Side-chain changes in a minibinder against an Fe-S-cluster oxidoreductase

The target is an Fe-S-cluster oxidoreductase from Bacteroidota, possibly a single domain of the full protein.

Target sequence: MDKDLENLRELAQEKLQENKKYFQKLKKRTPKRLDLVVREIHEEEFERTDCLNCGNCCKTTSPMFTYKDIERIAKHLKMKVADFVAQYLRIDEDDFHVLQTSPCPFLDLNDNSCFIYDVRPKACAEYPHTNRKKFIQLANLTIKNTEVCPATYRILEELKKRLPQS

Its site combined helical residues, including K122 and Q137 to K144, with the strand residue F96 and loops bearing acidic E93 and D94 and basic R132 to K134. A 78-residue minibinder met this surface mainly through its second helix, with help from the following loop and third helix.

Starting binder: QSERELVEEALERAVENLKRKFASKEEALERLQRYGEMIYLQFGDDDDDDEFDDFVVEIIDRVYNRVFLELLLAARRQ

Computed backbone of the complex, before any changes:
Amino acid sequence: MDKDLENLRELAQEKLQENKKYFQKLKKRTPKRLDLVVREIHEEEFERTDCLNCGNCCKTTSPMFTYKDIERIAKHLKMKVADFVAQYLRIDEDDFHVLQTSPCPFLDLNDNSCFIYDVRPKACAEYPHTNRKKFIQLANLTIKNTEVCPATYRILEELKKRLPQS
Amino acid sequence: QSERELVEEALERAVENLKRKFASKEEALERLQRYGEMIYLQFGDDDDDDEFDDFVVEIIDRVYNRVFLELLLAARRQ
């Protein structure tokens, strides 16, 4: 396991109960400004963060593929849908289509670029989901993403500073 | 078939599957909460339909609370 990724996972685990409590309080009394504040932090973070320098999510996790994703990607690759599913995907424990392998087979390990970037799954295009309305609905996912994504870890730490919950 | 019906069907199918896959309703409930977040990601975030986003949140909460109540009632019969 990559030493930097292992260190991030440990930091995130140290914050796990704090983060769970934070979101419990935030759900109880959700500030009207929450989505605006999170978006501002997201934009500030990604002004200085280049995912090409990281690649952790592509190296260690899998996005969920919707049926529309599968059709679009298979068409782009000039494959039948059934062949694309058989070659690249499996059904996970929650019945979602996910990649069979890790790292992602579409990741170029030389520069962390994505071979299918223009048609990538919705989950990849929107990751880490910190720039959207109703952020509060994604509390558990956001906490989980802090174990893999340094940007998500930093976004959540900054959110706690700007919108503290006693 | 409307998007509302698709969301309802997806959640009900998930409840049936989770109940069959796991011996404990507590475990099924934890997985249902995670599944609900993924459903919200898939169907939510339509900026011109806040009522639909509210519906998705409401149905997820309603299904979650129903399963929780079933767990509570089953425990009291013991």
């Amino acid at each position: 396991m990559d030493k930097d990724l292992e260190n991030l996972r440990e930091l995130a685990q140290e914050k796990l109960q704090e983060n769970k409590k934070y979101f419990q309080k935030l759900k109880k009394r959700t500030p009207k400004r929450l989505d605006l504040v999170v978006r501002e932090i997201h934009e500030e973070e990604f002004e200085r963060t280049d995912c090409l320098n990281c690649g952790n999510c592509c190296k260690t996790t899998s996005p969920m593929f919707t049926y529309k994703d599968i059709e679009r990607i298979a068409k782009h690759l000039k494959m039948k849908v059934a062949d694309f599913v058989a070659q690249y995907l499996r059904i996970d424990e929650d019945d979602f289509h996910v990649l069979q392998t890790s790292p992602c087979p579409f990741l170029d390990l030389n520069d962390n670029s994505c071979f299918i970037y223009d048609v990538r799954p919705k989950a990849c295009a929107e990751y880490p989901h910190t720039n959207r309305k109703k952020f509060i609905q994604l509390a558990n996912l956001t906490i989980k993403n802090t174990e893999v994504c340094p940007a998500t870890y930093r976004i959540l730490e900054e959110l706690k500073k700007r919108l503290p919950q006693s | 078939q409307s998007e509302r019906e698709l969301v309802e069907e997806a959640l009900e199918r998930a409840v049936e599957n989770l109940k069959r896959k796991f011996a404990s309703k507590e475990e099924a409930l934890e997985r249902l909460q995670r599944y609900g977040e993924m459903i919200y990601l898939q169907f939510g975030d339509d900026d011109d339909d806040d009522e639909f986003d509210d519906f998705v949140v409401e149905i997820i909460d309603r299904v979650y609370n129903r399963v929780f109540l079933e767990l509570l009632l089953a425990a009291r019969r013991q």

All structures and effects described here were predicted by modelling, and none was checked by experiment. Each variant was made from the running best and compared with it.

1. Q42V changed a second-helix glutamine that lay against target T66 and hydrogen-bonded to K122 through its backbone. The calculation showed no real preference, so Q42 stayed. Valine gave up those contacts and touched target M64 instead, perhaps an even trade.

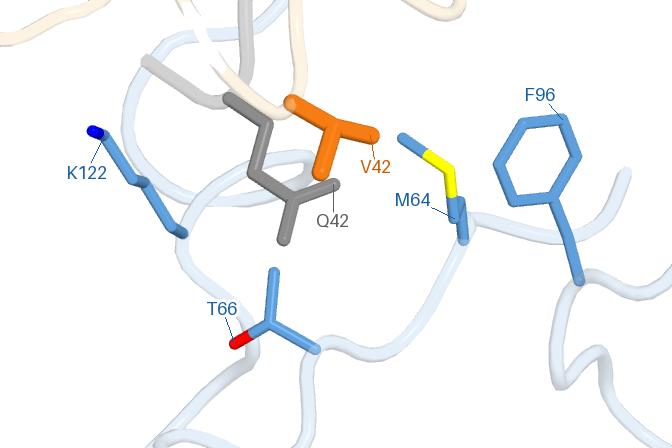
Q42V near target M64, T66 and K122, with the old side chain gray, the new one orange and target residues blue. Each close-up shows one of several predicted models, with close polar atoms joined by dashes; the text follows the consensus of the predictions, so the two can differ.

2. Y40F removed the hydroxyl from a second-helix tyrosine resting on target K134 and Q137. This was predicted to strengthen binding and became the running best. Phenylalanine kept those neighbors and added R132 and L138, although binder Q42 lost touch with T66. A nonpolar ring probably sat more easily among leucine and the carbon stems of long polar side chains.

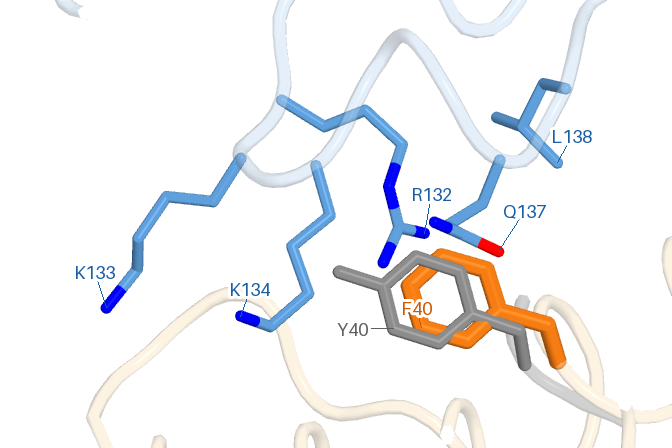
Y40F with target R132, K134, Q137 and L138.

3. E37S shortened a second-helix glutamate that touched target Q137, L138 and N140 and hydrogen-bonded to N140 and the backbone of N140 and L141. The calculation disfavored it, and E37 was kept. Serine still touched L138 and bonded to the Q137 backbone, but apparently could not replace a carboxylate's hold on N140 and L141.

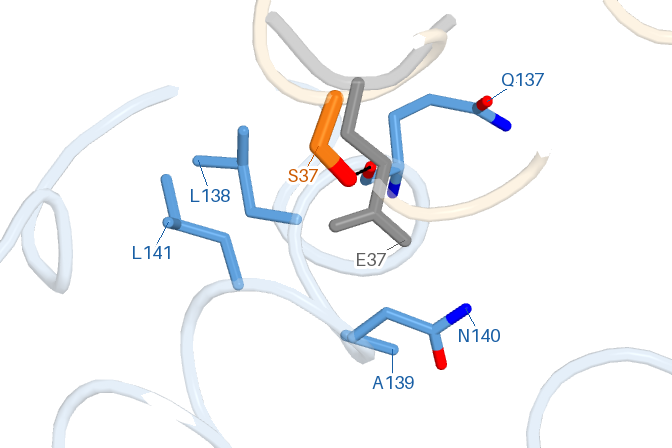
E37S beside the target stretch from Q137 to L141.

4. R34L replaced a second-helix arginine that had paired with target D94 in the starting design but had no lasting partner in the running best. The change was predicted to stabilize the complex and was carried forward. Leucine lay against target L141 and K144, and binder L41 gained contact with R132. Nonpolar packing likely suited this spot better than a positive charge near a lysine.

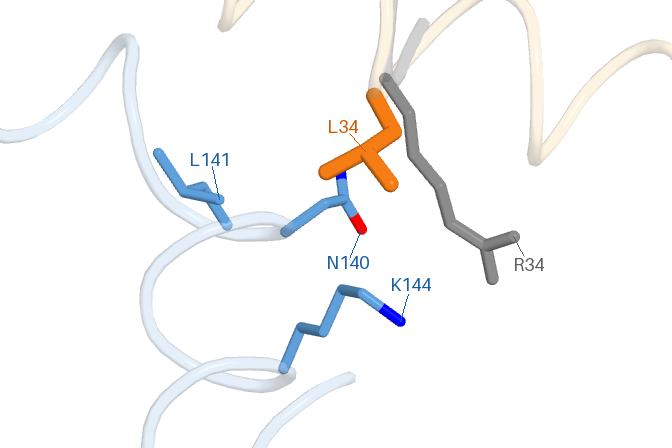
R34L with target N140, L141 and K144.

5. D46Q altered a loop aspartate that leaned on target R132 and hydrogen-bonded to the K133 backbone. Predicted binding was essentially unchanged, and D46 remained. Glutamine found no consistent partner, and binder L41 lost its contacts with K122 and R132. The contacts did not explain why these losses cost so little.

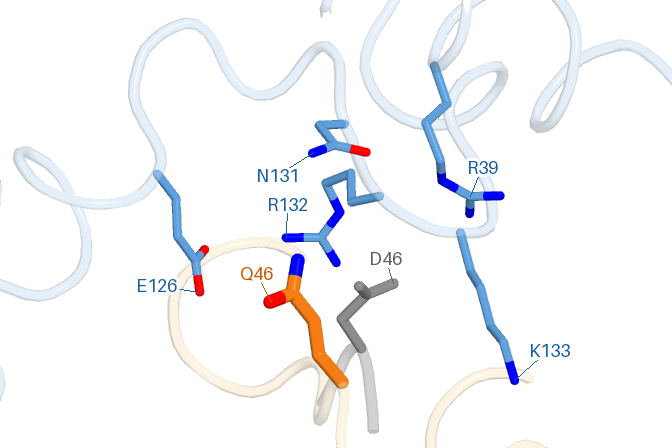
D46Q near target R39, R132 and K133.

6. F40N put a small amide in place of the ring lying among target R132, K134, Q137 and L138. It was predicted to weaken binding severely and was discarded. The binder could not be placed reliably, so no new contacts could be read. Asparagine presumably lacked the broad surface that both tyrosine and phenylalanine had supplied.

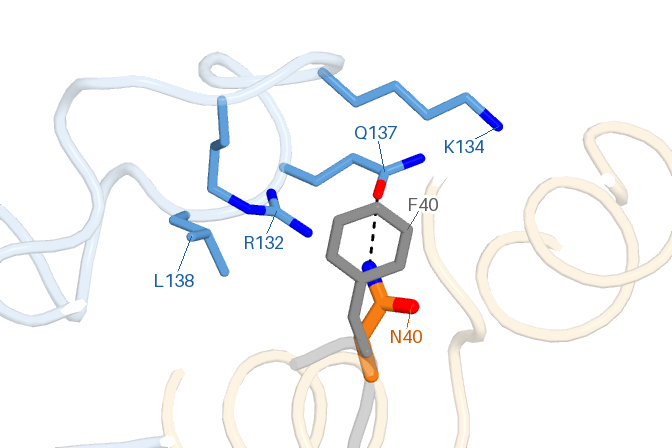
F40N with target R132, K134, Q137 and L138.

7. Y35V trimmed a second-helix tyrosine that touched target D94 and F96. The calculation favored this variant, making it the running best. Valine kept the same partners, while binder L41 lost contact with target L141. A compact side chain may have fitted the strand more comfortably, though the contacts alone did not account for the gain.

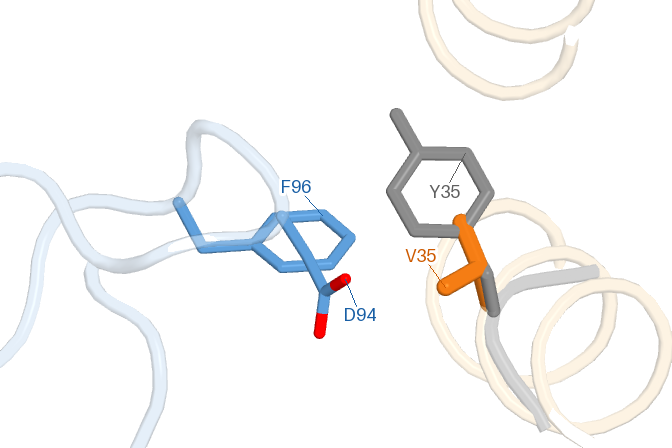
Y35V next to target D94 and F96.

8. L34R restored arginine where leucine had been lying against target L141 and K144. The reversal was predicted to destabilize the complex, so leucine stayed. Arginine again lacked a stable partner. Elsewhere, binder Q33 gained a hydrogen bond to target N140, and binder E30 lost a salt bridge to target K20. The result supported the inference that position 34 benefited from nonpolar packing.

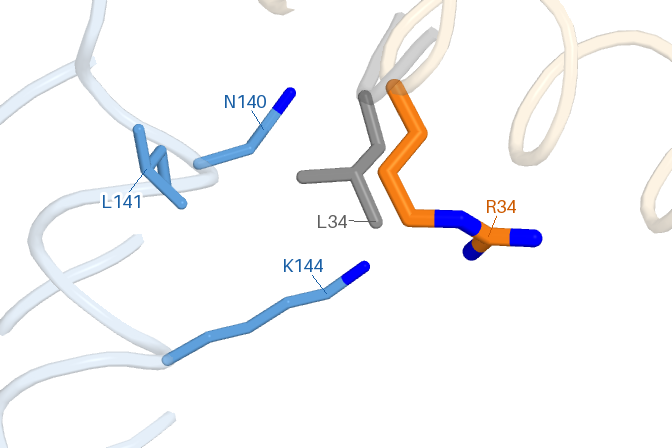
L34R with target N140, L141 and K144.

9. E37K reversed the charge of the glutamate hydrogen-bonded to target N140 and the backbone of N140 and L141. The calculation strongly disfavored it, and it was dropped. No trustworthy binding arrangement emerged. Backbone NH groups call for a hydrogen-bond acceptor, which probably made the positively charged amine of lysine a poor substitute.

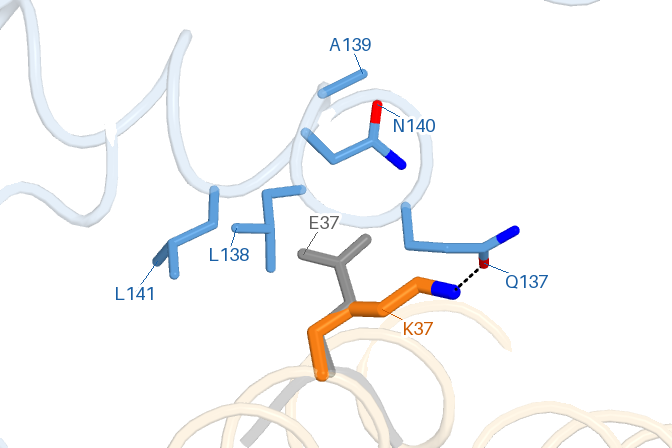
E37K beside target Q137, L138, A139, N140 and L141.

10. L41N swapped a second-helix leucine that nestled against target H129, R132 and L138, with its backbone bonded to K122. Binding was predicted to weaken, and L41 was retained. Asparagine kept the backbone bond, still touched H129 and L138, and added hydrogen bonds to H129 and R132. Binder Q42 and D46 also gained contacts. These additions evidently did not repay the loss of hydrophobic surface, perhaps because burying an amide means stripping away its water.

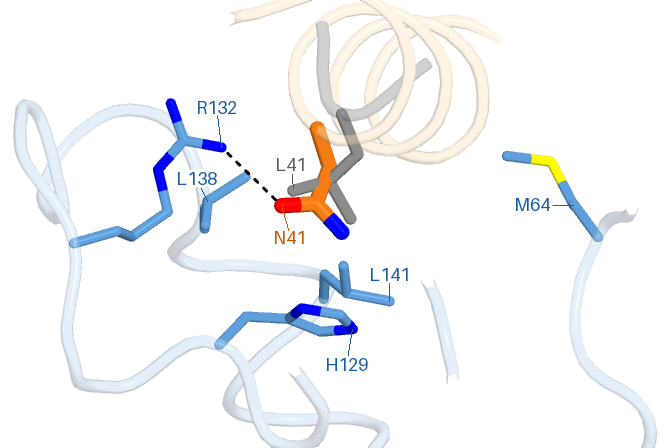
L41N among target H129, R132, L138 and L141.

11. V35L enlarged the valine that touched target D94 and F96. This variant was disfavored by the calculation and set aside. Leucine kept D94 but lost F96, even as binder K21 gained a salt bridge to target E93 and binder L41 regained L141. With both tyrosine and leucine behind valine, a compact shape seemed to matter more than hydrophobicity alone.

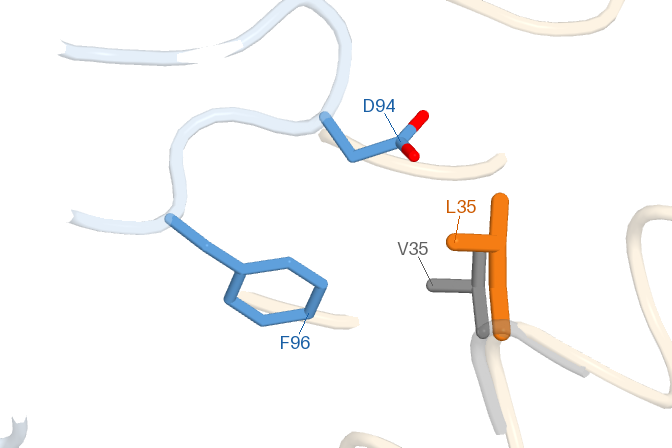
V35L next to target D94 and F96.

12. G44W added a large ring to a loop glycine whose backbone hydrogen-bonded to target K122. It was predicted to destabilize the complex and was not kept. Tryptophan preserved the bond and reached R132 and K133. Its bulk may have strained the loop, but the contacts gave no clear cause.

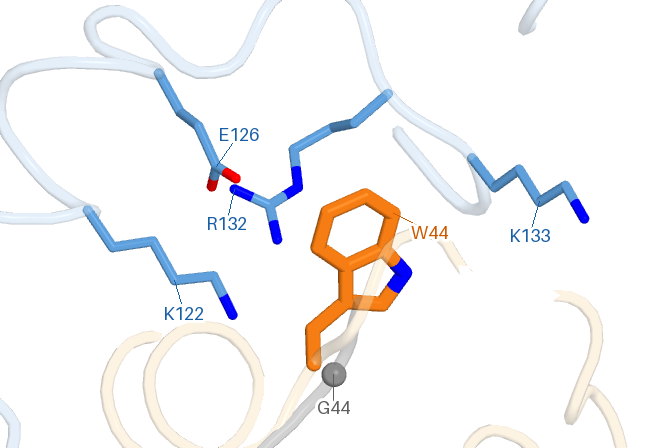
G44W with target K122, E126, R132 and K133.

13. G44T gave the same glycine, bonded through its backbone to target K122, a small hydroxyl-bearing side chain. The change was predicted to strengthen binding and joined the running best. Threonine kept that bond and added one to R132. Binder K21 came to touch target E93, and binder D45 formed a salt bridge with K122, though close to the like-charged E126. A small polar group plausibly engaged this charged surface without tryptophan's bulk.

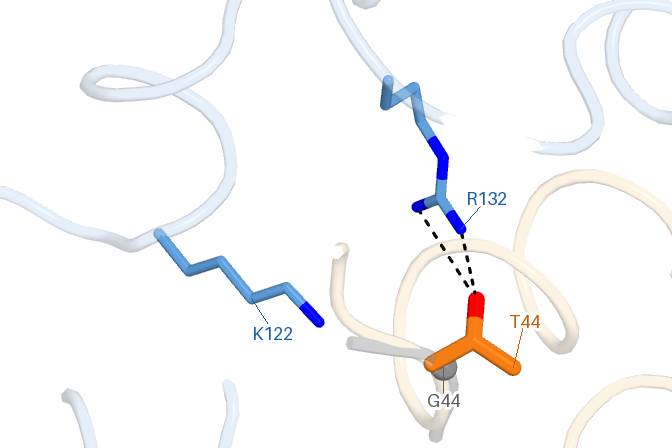
G44T with target K122 and R132.

14. D53T neutralized a third-helix aspartate that formed a salt bridge with target K133 and rested on K134. The predicted effect was negligible, so D53 stayed. Threonine touched both lysines, while binder F40 and T44 made further contacts with R132. These may have offset the missing salt bridge.

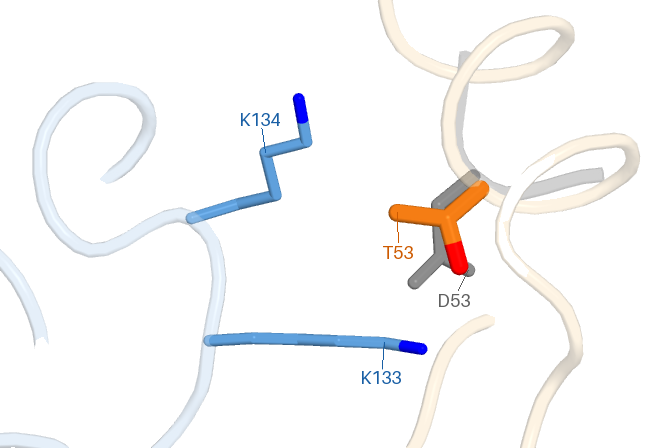
D53T beside target K133 and K134.

15. E37D shortened the glutamate that touched target Q137, L138 and N140 and bonded to N140 and L141. The calculation rated the two about equally, and E37 remained. Aspartate lost Q137 but kept the hydrogen bonds and added one to the A139 backbone. Together with the serine and lysine variants, this suggested that the carboxylate mattered more than its exact reach.

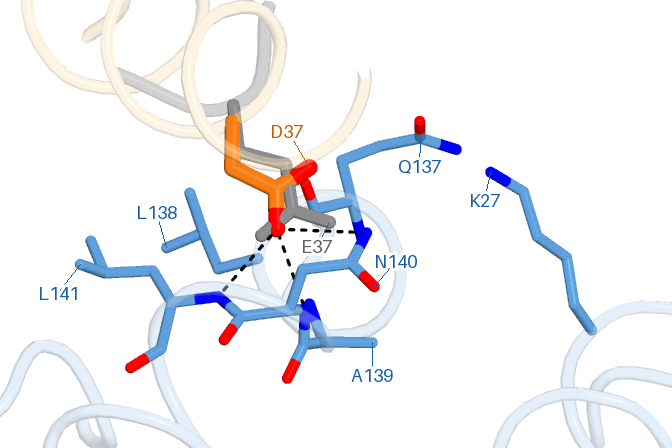
E37D beside the target stretch from Q137 to L141.

The best design overall was variant 13, carrying R34L, Y35V, Y40F and G44T. The calculation favored it over the starting binder by a wide margin and modelled its interface with confidence.

Final binder: QSERELVEEALERAVENLKRKFASKEEALERLQLVGEMIFLQFTDDDDDDEFDDFVVEIIDRVYNRVFLELLLAARRQ

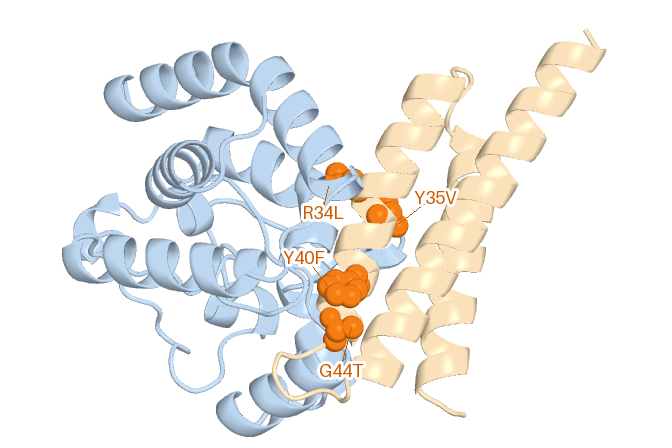
The final complex, with the target pale blue, the binder pale orange and side chains differing from the start shown as orange spheres.

For this target, the predictions favored a carboxylate at binder position 37, glutamate or aspartate, facing the target backbone around N140 and L141. Around it they favored nonpolar side chains: leucine at 34 against target L141 and K144, phenylalanine at 40 against K134, Q137 and L138, and leucine at 41 against H129, R132 and L138. Compact valine was preferred at 35, beside target F96, and threonine at 44, within hydrogen-bonding reach of R132. Positions 42, 46 and 53 tolerated the single change tried at each.

The choices to avoid, according to the predictions, were above all lysine at 37 and asparagine at 40, followed by serine at 37, asparagine at 41, arginine at 34, larger side chains at 35 and tryptophan at 44.